Reading a minibinder's interface with a Mangrovimonas protein

The target is an antibiotic biosynthesis monooxygenase family protein from Mangrovimonas, or possibly one domain of it: MFAVIYSFKVKPGLESTFERAWNEVTRLIKMHEGGLGAVLHKKCQQHYIAYMQWPDEDTWQLAGKNLPLTSNKIRKFMKDSCNSIETLFKLEVLDGVQDSVIQQH

The starting binder has 82 residues: QNLIENFYGGTVEIYPAEDENSPYVAIAIYDEDGNLKALYFLRKEDAKEALKEAKKKGMSIKEFAKVLEKLEKERKKRERSQ

Computed backbone of the complex, before any changes:
Amino acid sequence: MFAVIYSFKVKPGLESTFERAWNEVTRLIKMHEGGLGAVLHKKCQQHYIAYMQWPDEDTWQLAGKNLPLTSNKIRKFMKDSCNSIETLFKLEVLDGVQDSVIQQH
Amino acid sequence: QNLIENFYGGTVEIYPAEDENSPYVAIAIYDEDGNLKALYFLRKEDAKEALKEAKKKGMSIKEFAKVLEKLEKERKKRERSQ
């Protein structure tokens, strides 16, 4: 299992817009692109950290390249709300004691 | 296919659902300079009704944004309680 940690620096006044767009992008990724779910964290005003899980690194890389039709507009809205989007870490997921960290529903 | 509507003070674009299982359309509000100012997600029928009422009343972009924000809050409350 593969995980990615993102940093989002959001434009002033677009924090709620970013959160809405991020939620929809994450839903589309889970539904159509093989994502296993994500958790968004507010580090401080205008700065968010997301943890996202994937079956493997290849699935994550292909989602960025192969599925503009399923999420392209909403990804644009998310990107337009940000000053920057950075991939902080690529992680191998080891055995855990928490099954519900990514549970959203 | 986007629906584009001009308002006093800016532009509204309504984007169809990205997939058949999504009940929501995206409603983007742009200022006169074309900058994204707000984004809302509503059910298609609620968005259509809100747009129809806004056009009938001649709302400004700011007035319409307040309507959309209220509708999205009510949608979230309804869906959380179900």

The site is mostly helical, spanning target residues from Leu14 to His32 and from Thr70 to Ser81. Every structure and outcome here is computed, not measured. Mutations are always in the binder, and the parent is the best design so far, initially one with no reliable placement on the target.

Q: Do P16A, A26S and E72R, in the binder's second strand, third strand and second helix, hurt binding?

A: Yes, predicted binding worsens. Neither design docks convincingly, so contacts cannot say why.

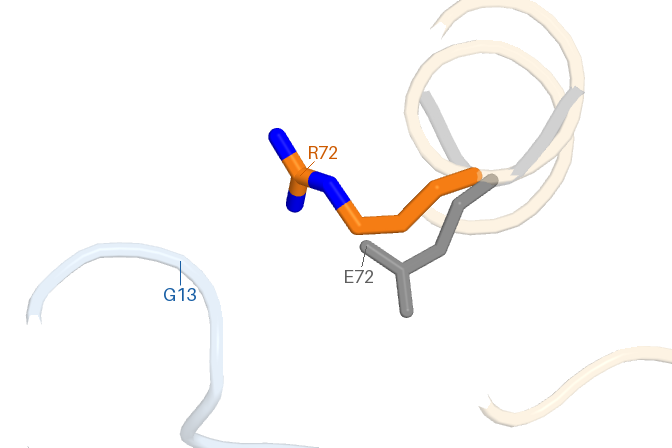
E72R near target Gly13, with the old binder overlaid on the new pose; old side chains are gray, new ones orange and target residues blue. Each close-up shows one of several predicted models, with close polar atoms joined by dashes; the discussion ignores those that don't recur across predictions.

Q: Would L36I, in a loop, and K37L, in the fourth strand, compromise the hold?

A: Yes, the modelled hold weakens. The binder still has no settled position.

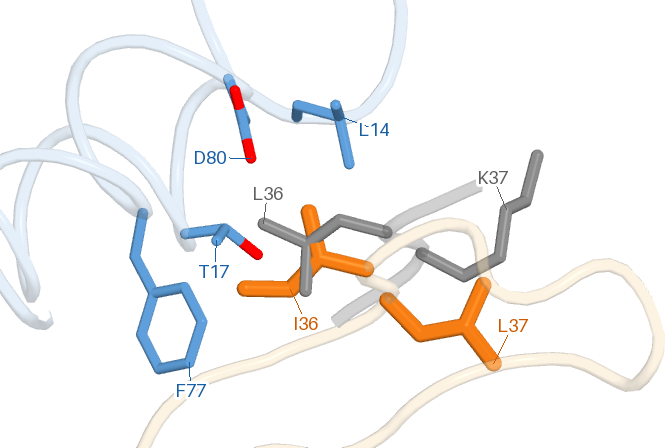
L36I and K37L with target Leu14, Thr17, Phe77 and Asp80.

Q: Is a variant with S22V in a loop, and A26G and L39E in strands, stronger or weaker?

A: Weaker, by prediction, and again without trustworthy contacts to interpret.

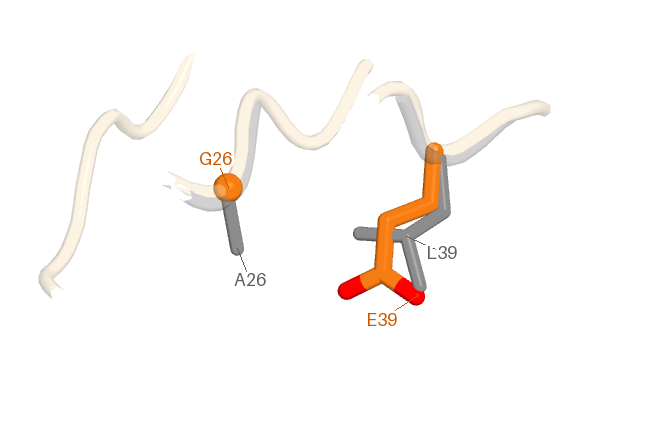
L39E and A26G, with the old binder overlaid on the new pose and no target residue close enough to draw.

Q: Could the strand mutations P16D, Y40Q and F41Y boost binding?

A: No, they are expected to reduce it. Placement remains uncertain, and the starting design stays the parent.

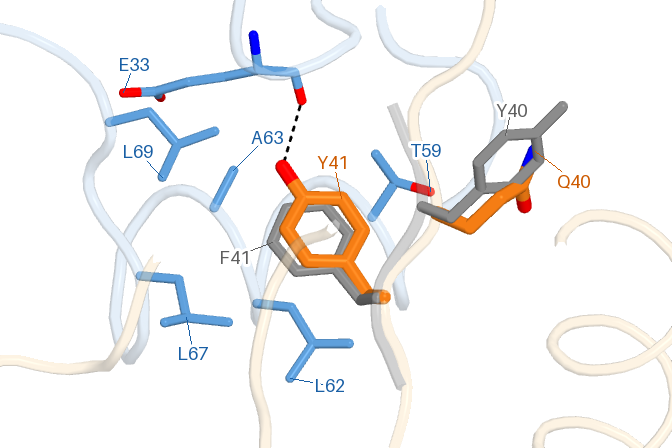
F41Y and Y40Q near target Glu33, Leu62 and Leu67, with the old binder overlaid on the new pose.

Q: Should Y15F, Y30L and A38G, on three strands, go into affinity maturation?

A: Yes; predicted binding improves greatly, and this becomes the parent. A defined interface appears: Phe15 lies against target Lys73, Ile74 and Phe77, while Leu30 grazes target Phe77 and Gly38 grazes target Thr17. Shedding hydroxyls may suit this greasy patch, though the three mutations share the credit.

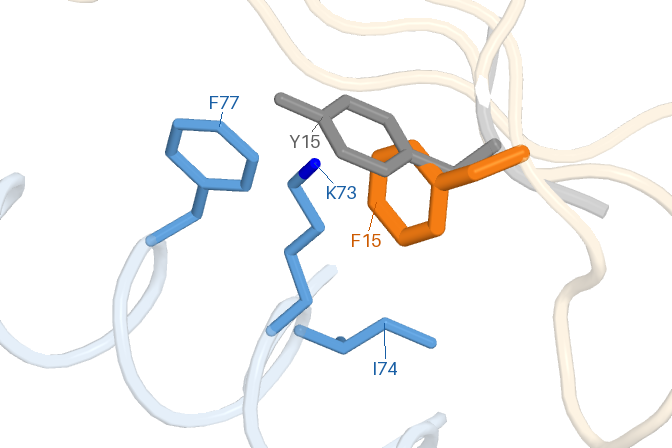
Y15F with target Lys73, Ile74 and Phe77.

Q: Leu36 rests on target Thr17 and Phe77, and Phe41 on target Arg20, Ala21, Glu24 and Ile74. Is L36E with F41Y harmful or helpful?

A: Very harmful, the prediction says, and the docking becomes unreliable. Burying a carboxylate or a hydroxyl in place of plain hydrocarbon is probably costly.

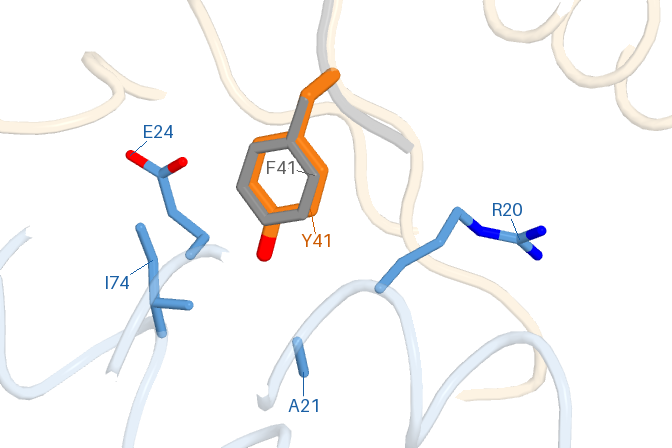
F41Y overlaid on the parent's pose, with target Arg20, Ala21, Glu24 and Ile74.

Q: Loop residue Glu18 forms a salt bridge with target Arg27, touches target Leu28 and hydrogen-bonds to target His32. Does E18D, together with L36I beside target Phe77, hurt binding?

A: No, it helps in the model, and both are kept. Asp18 gives up the salt bridge, retains the other contacts and adds a backbone hydrogen bond to target Thr70. Ile36 trades target Thr17 for Asp80, Leu30 settles onto target Phe77, and Phe41 leaves target Ala21. A snugger fit may outweigh the lost contacts.

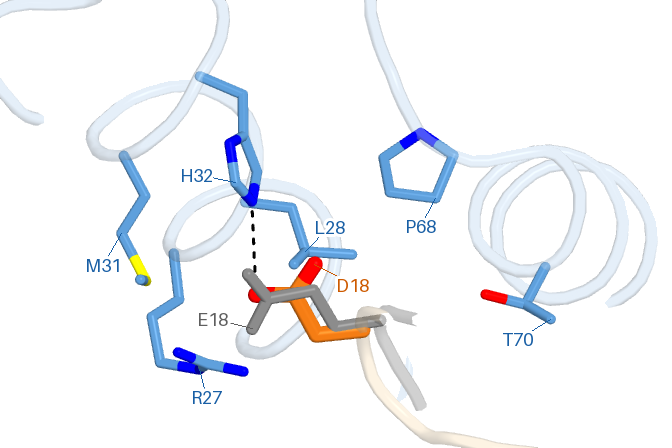
E18D with target Arg27, Leu28, His32 and Thr70.

Q: Glu13 pairs with target Lys73, and Leu39 sits against target Ala21 and Phe77. Would E13K and L39R compromise the hold?

A: Yes, severely, as modelled, leaving no dependable pose. Lys13 would face a like charge, and Arg39 would bring charge into a nonpolar contact; either could be responsible.

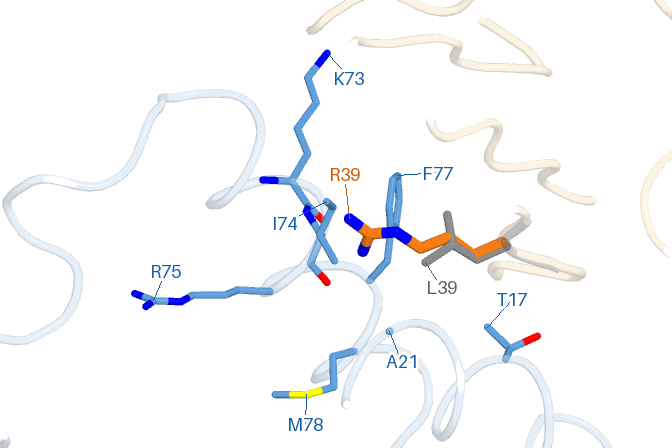
L39R overlaid on the parent's pose, with target Ala21, Ile74 and Phe77.

Q: On the second helix, Glu72 forms a salt bridge with target Arg20, while Lys76 holds a positive charge near it. Is the E72Q, K76E variant stronger or weaker?

A: Stronger, by prediction, and it becomes the parent. Gln72 still leans on target Arg20, Glu76 takes up a salt bridge to it, and Leu39 gains a backbone hydrogen bond to it. Turning repulsion into attraction plausibly helps.

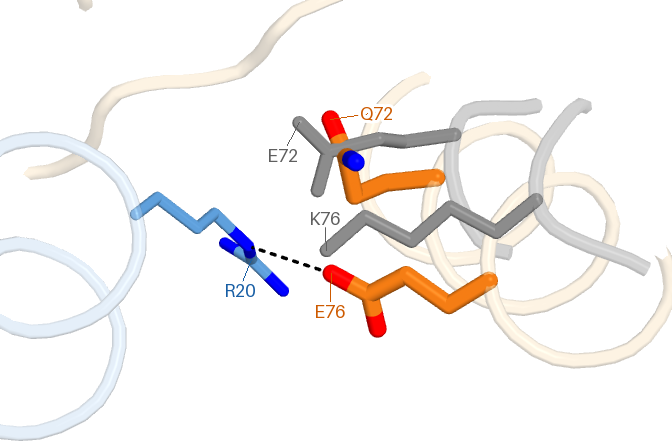
E72Q and K76E with target Arg20.

Q: Asn2 skims target Lys73, Leu30 contacts target Phe77, and Lys37 brushes target Leu14 and Thr17. Could N2E, L30A and K37R boost binding?

A: No, computed binding falls. Glu2 gains a salt bridge to target Lys73, Ile36 picks up target Thr17, and Arg37 stays marginal, but Ala30 no longer reaches target Phe77. That lost packing may matter more than the gains.

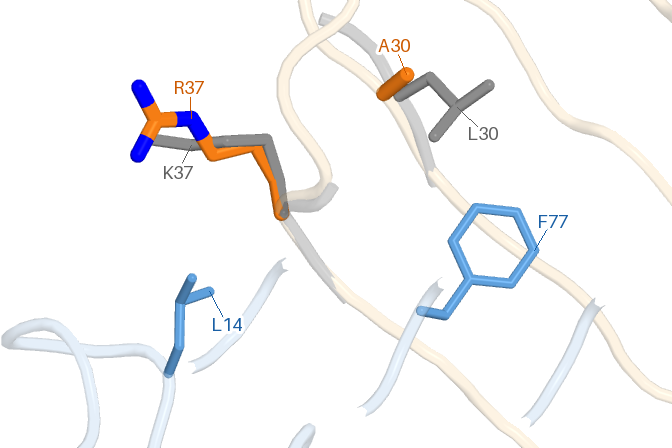
K37R and L30A with target Leu14 and Phe77.

Q: Tyr40 lies against target Arg20, while the binder's Tyr8 and Lys77 make no lasting contact. Should Y8R, Y40F and K77A go forward?

A: Yes; they are predicted to boost binding and join the parent. Phe40 keeps the same partner, and Arg8 and Ala77 remain uninvolved, so the contacts leave this gain unexplained.

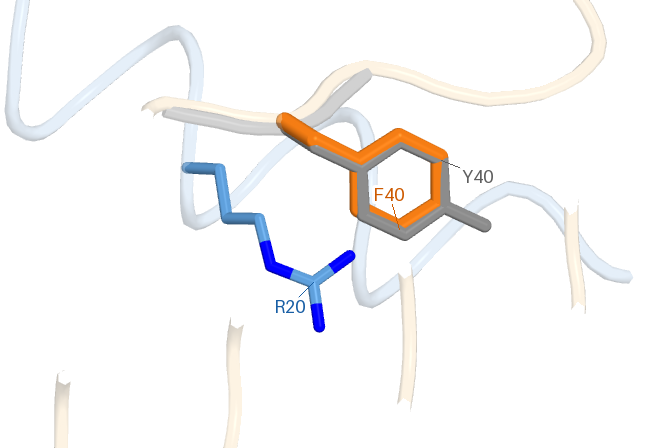
Y40F with target Arg20.

Q: Phe15 meets target Lys73, Ile74 and Phe77, Pro16 just reaches target Thr70, and Gln72 touches target Arg20. Are F15Y, P16A and Q72L harmful or helpful?

A: Strongly harmful in the prediction, with no credible docking left. The restored hydroxyl is one suspect, though losing proline's rigidity or glutamine's polarity could contribute.

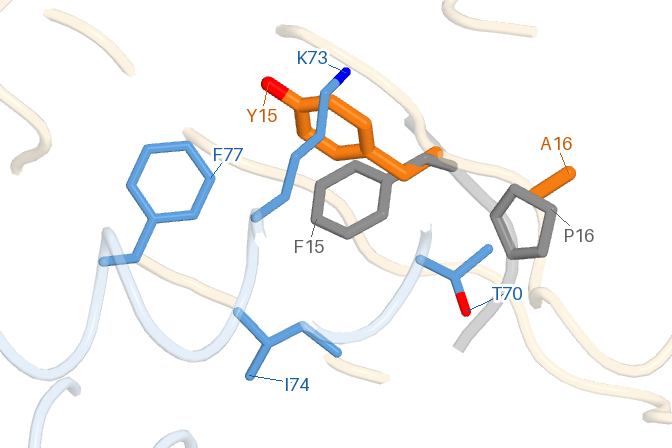
F15Y and P16A overlaid on the parent's pose, with target Thr70, Lys73, Ile74 and Phe77.

Q: Lys37 lightly touches target Leu14 and Thr17, and Gln72 flanks target Arg20. Do K37Y and Q72E hurt binding?

A: Yes, predicted binding drops. Tyr37 remains peripheral. Glu72 forms a salt bridge with target Arg20, but Glu69 and Glu76 both lose theirs, suggesting that three carboxylates compete for one arginine.

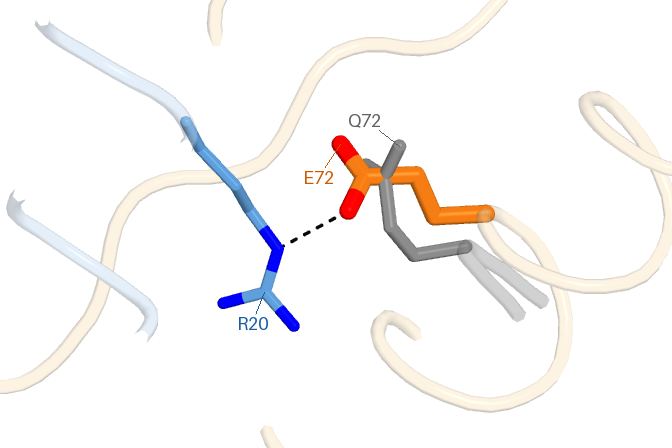
Q72E with target Arg20.

Q: Ala28 and Leu39 both touch target Phe77, and Leu39 also meets target Ala21. Would A28L and L39W compromise the hold?

A: Yes, the expected hold is far weaker, and the placement turns doubtful. Both residues stay hydrophobic but grow, so crowding is the likely cause.

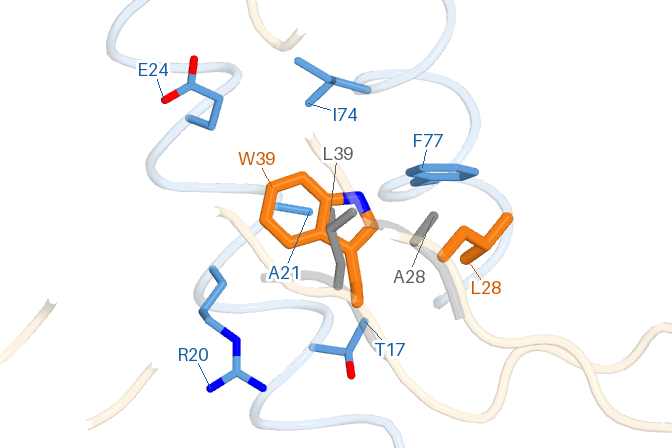
L39W and A28L with target Ala21, Ile74 and Phe77.

Q: Asp18 hydrogen-bonds to target His32 and Thr70, Leu39 covers target Ala21 and Phe77, and Phe41 meets target Arg20, Glu24 and Ile74. Is the D18E, L39K, F41W variant stronger or weaker?

A: Much weaker, as computed, with no stable placement. An earlier parent docks with Glu18, so suspicion falls more on the charge at 39 or the bulk at 41.

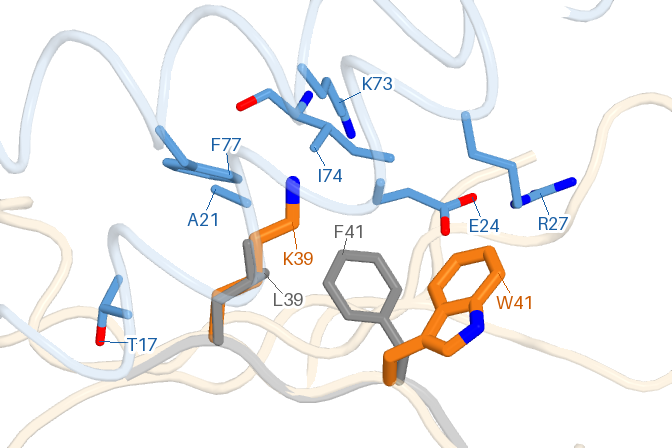
L39K and F41W overlaid on the parent's pose, with target Ala21, Glu24, Ile74 and Phe77.

Q: Phe15 and Ile36 share target Phe77, and Ile36 also reaches target Asp80. Could F15Y and I36Y boost binding?

A: No, predicted binding falls sharply. Tyr15 touches target Thr70 and Lys73 but abandons Ile74 and Phe77. Tyr36 keeps only target Phe77, and Leu30 loses it. The tyrosines seem to disrupt the hydrophobic cluster.

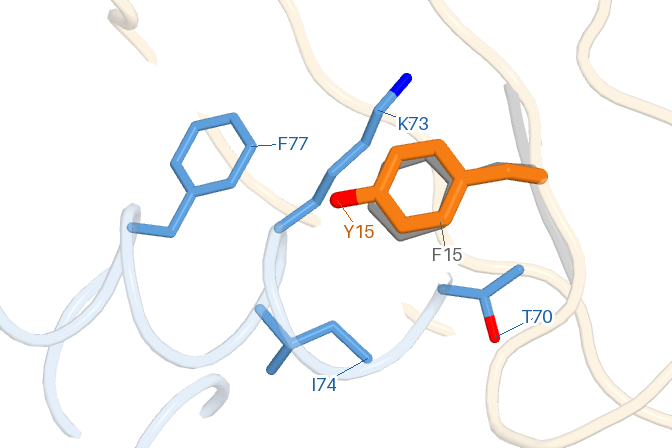
F15Y with target Thr70, Lys73, Ile74 and Phe77.

Q: Gly38 lies just within reach of target Thr17, and Glu69 pairs with target Arg20. Should G38F and E69H go into affinity maturation?

A: No; they badly undermine modelled binding, and the pose becomes uncertain. A ring may not fit where glycine sits, and histidine would forfeit the negative charge.

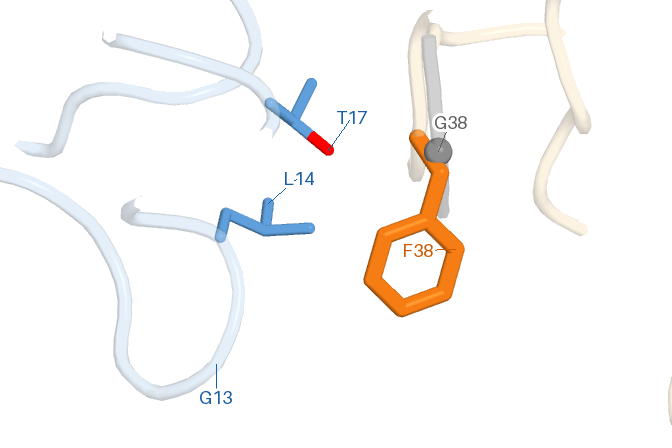
G38F overlaid on the parent's pose, with target Gly13, Leu14 and Thr17.

Q: Asp18 engages target Leu28, His32 and Thr70, while Lys37 and Gly38 skim target Thr17. Are D18F, K37Q and G38S harmful or helpful?

A: Harmful, by prediction. Phe18 keeps the backbone bond to target Thr70 but exchanges Leu28 and His32 for target Glu24 and Arg27. Gln37 gains a backbone hydrogen bond to target Thr17, which Ser38 only brushes. Losing the bond to target His32 may be the cost.

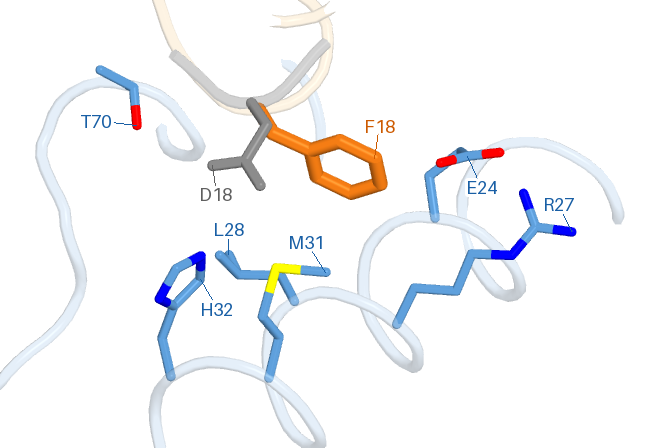
D18F with target Glu24, Arg27, Leu28, His32 and Thr70.

The best design carries Y8R, Y15F, E18D, Y30L, L36I, A38G, Y40F, E72Q, K76E and K77A. It has a confidently modelled interface and is predicted to bind far better than the start: QNLIENFRGGTVEIFPADDENSPYVAIAILDEDGNIKGLFFLRKEDAKEALKEAKKKGMSIKEFAKVLEKLQKEREARERSQ

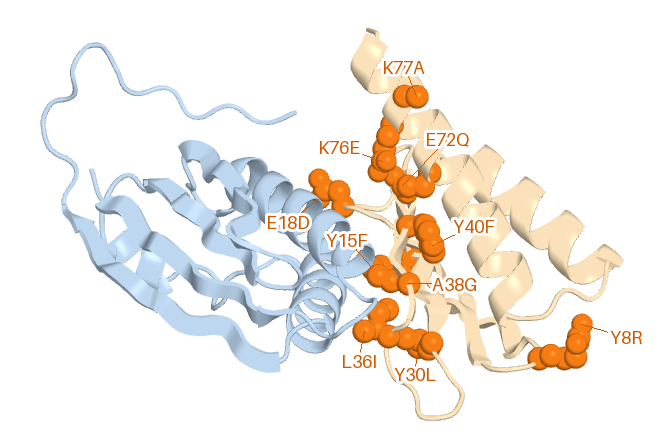
The final complex, with the target pale blue, the binder pale orange and side chains that differ from the start as orange spheres.

What does this target want? The predictions favor a close-fitting nonpolar cluster around target Phe77, built from binder Phe15, Ala28, Leu30, Ile36 and Leu39, with Phe15 and Phe41 covering target Ile74. They favor acidic partners at the edges: Glu13 for target Lys73, Asp18 for target His32, and Glu69 and Glu76 for target Arg20, which neutral Gln72 and Phe40 also contact.

They disfavor charge at binder positions 36 and 39, tyrosine at 15, 36 or 41, extra bulk at 28, 38, 39 or 41, trimming Leu30, and a third acid beside target Arg20. Since every variant combines mutations, each of these single-position preferences remains an inference.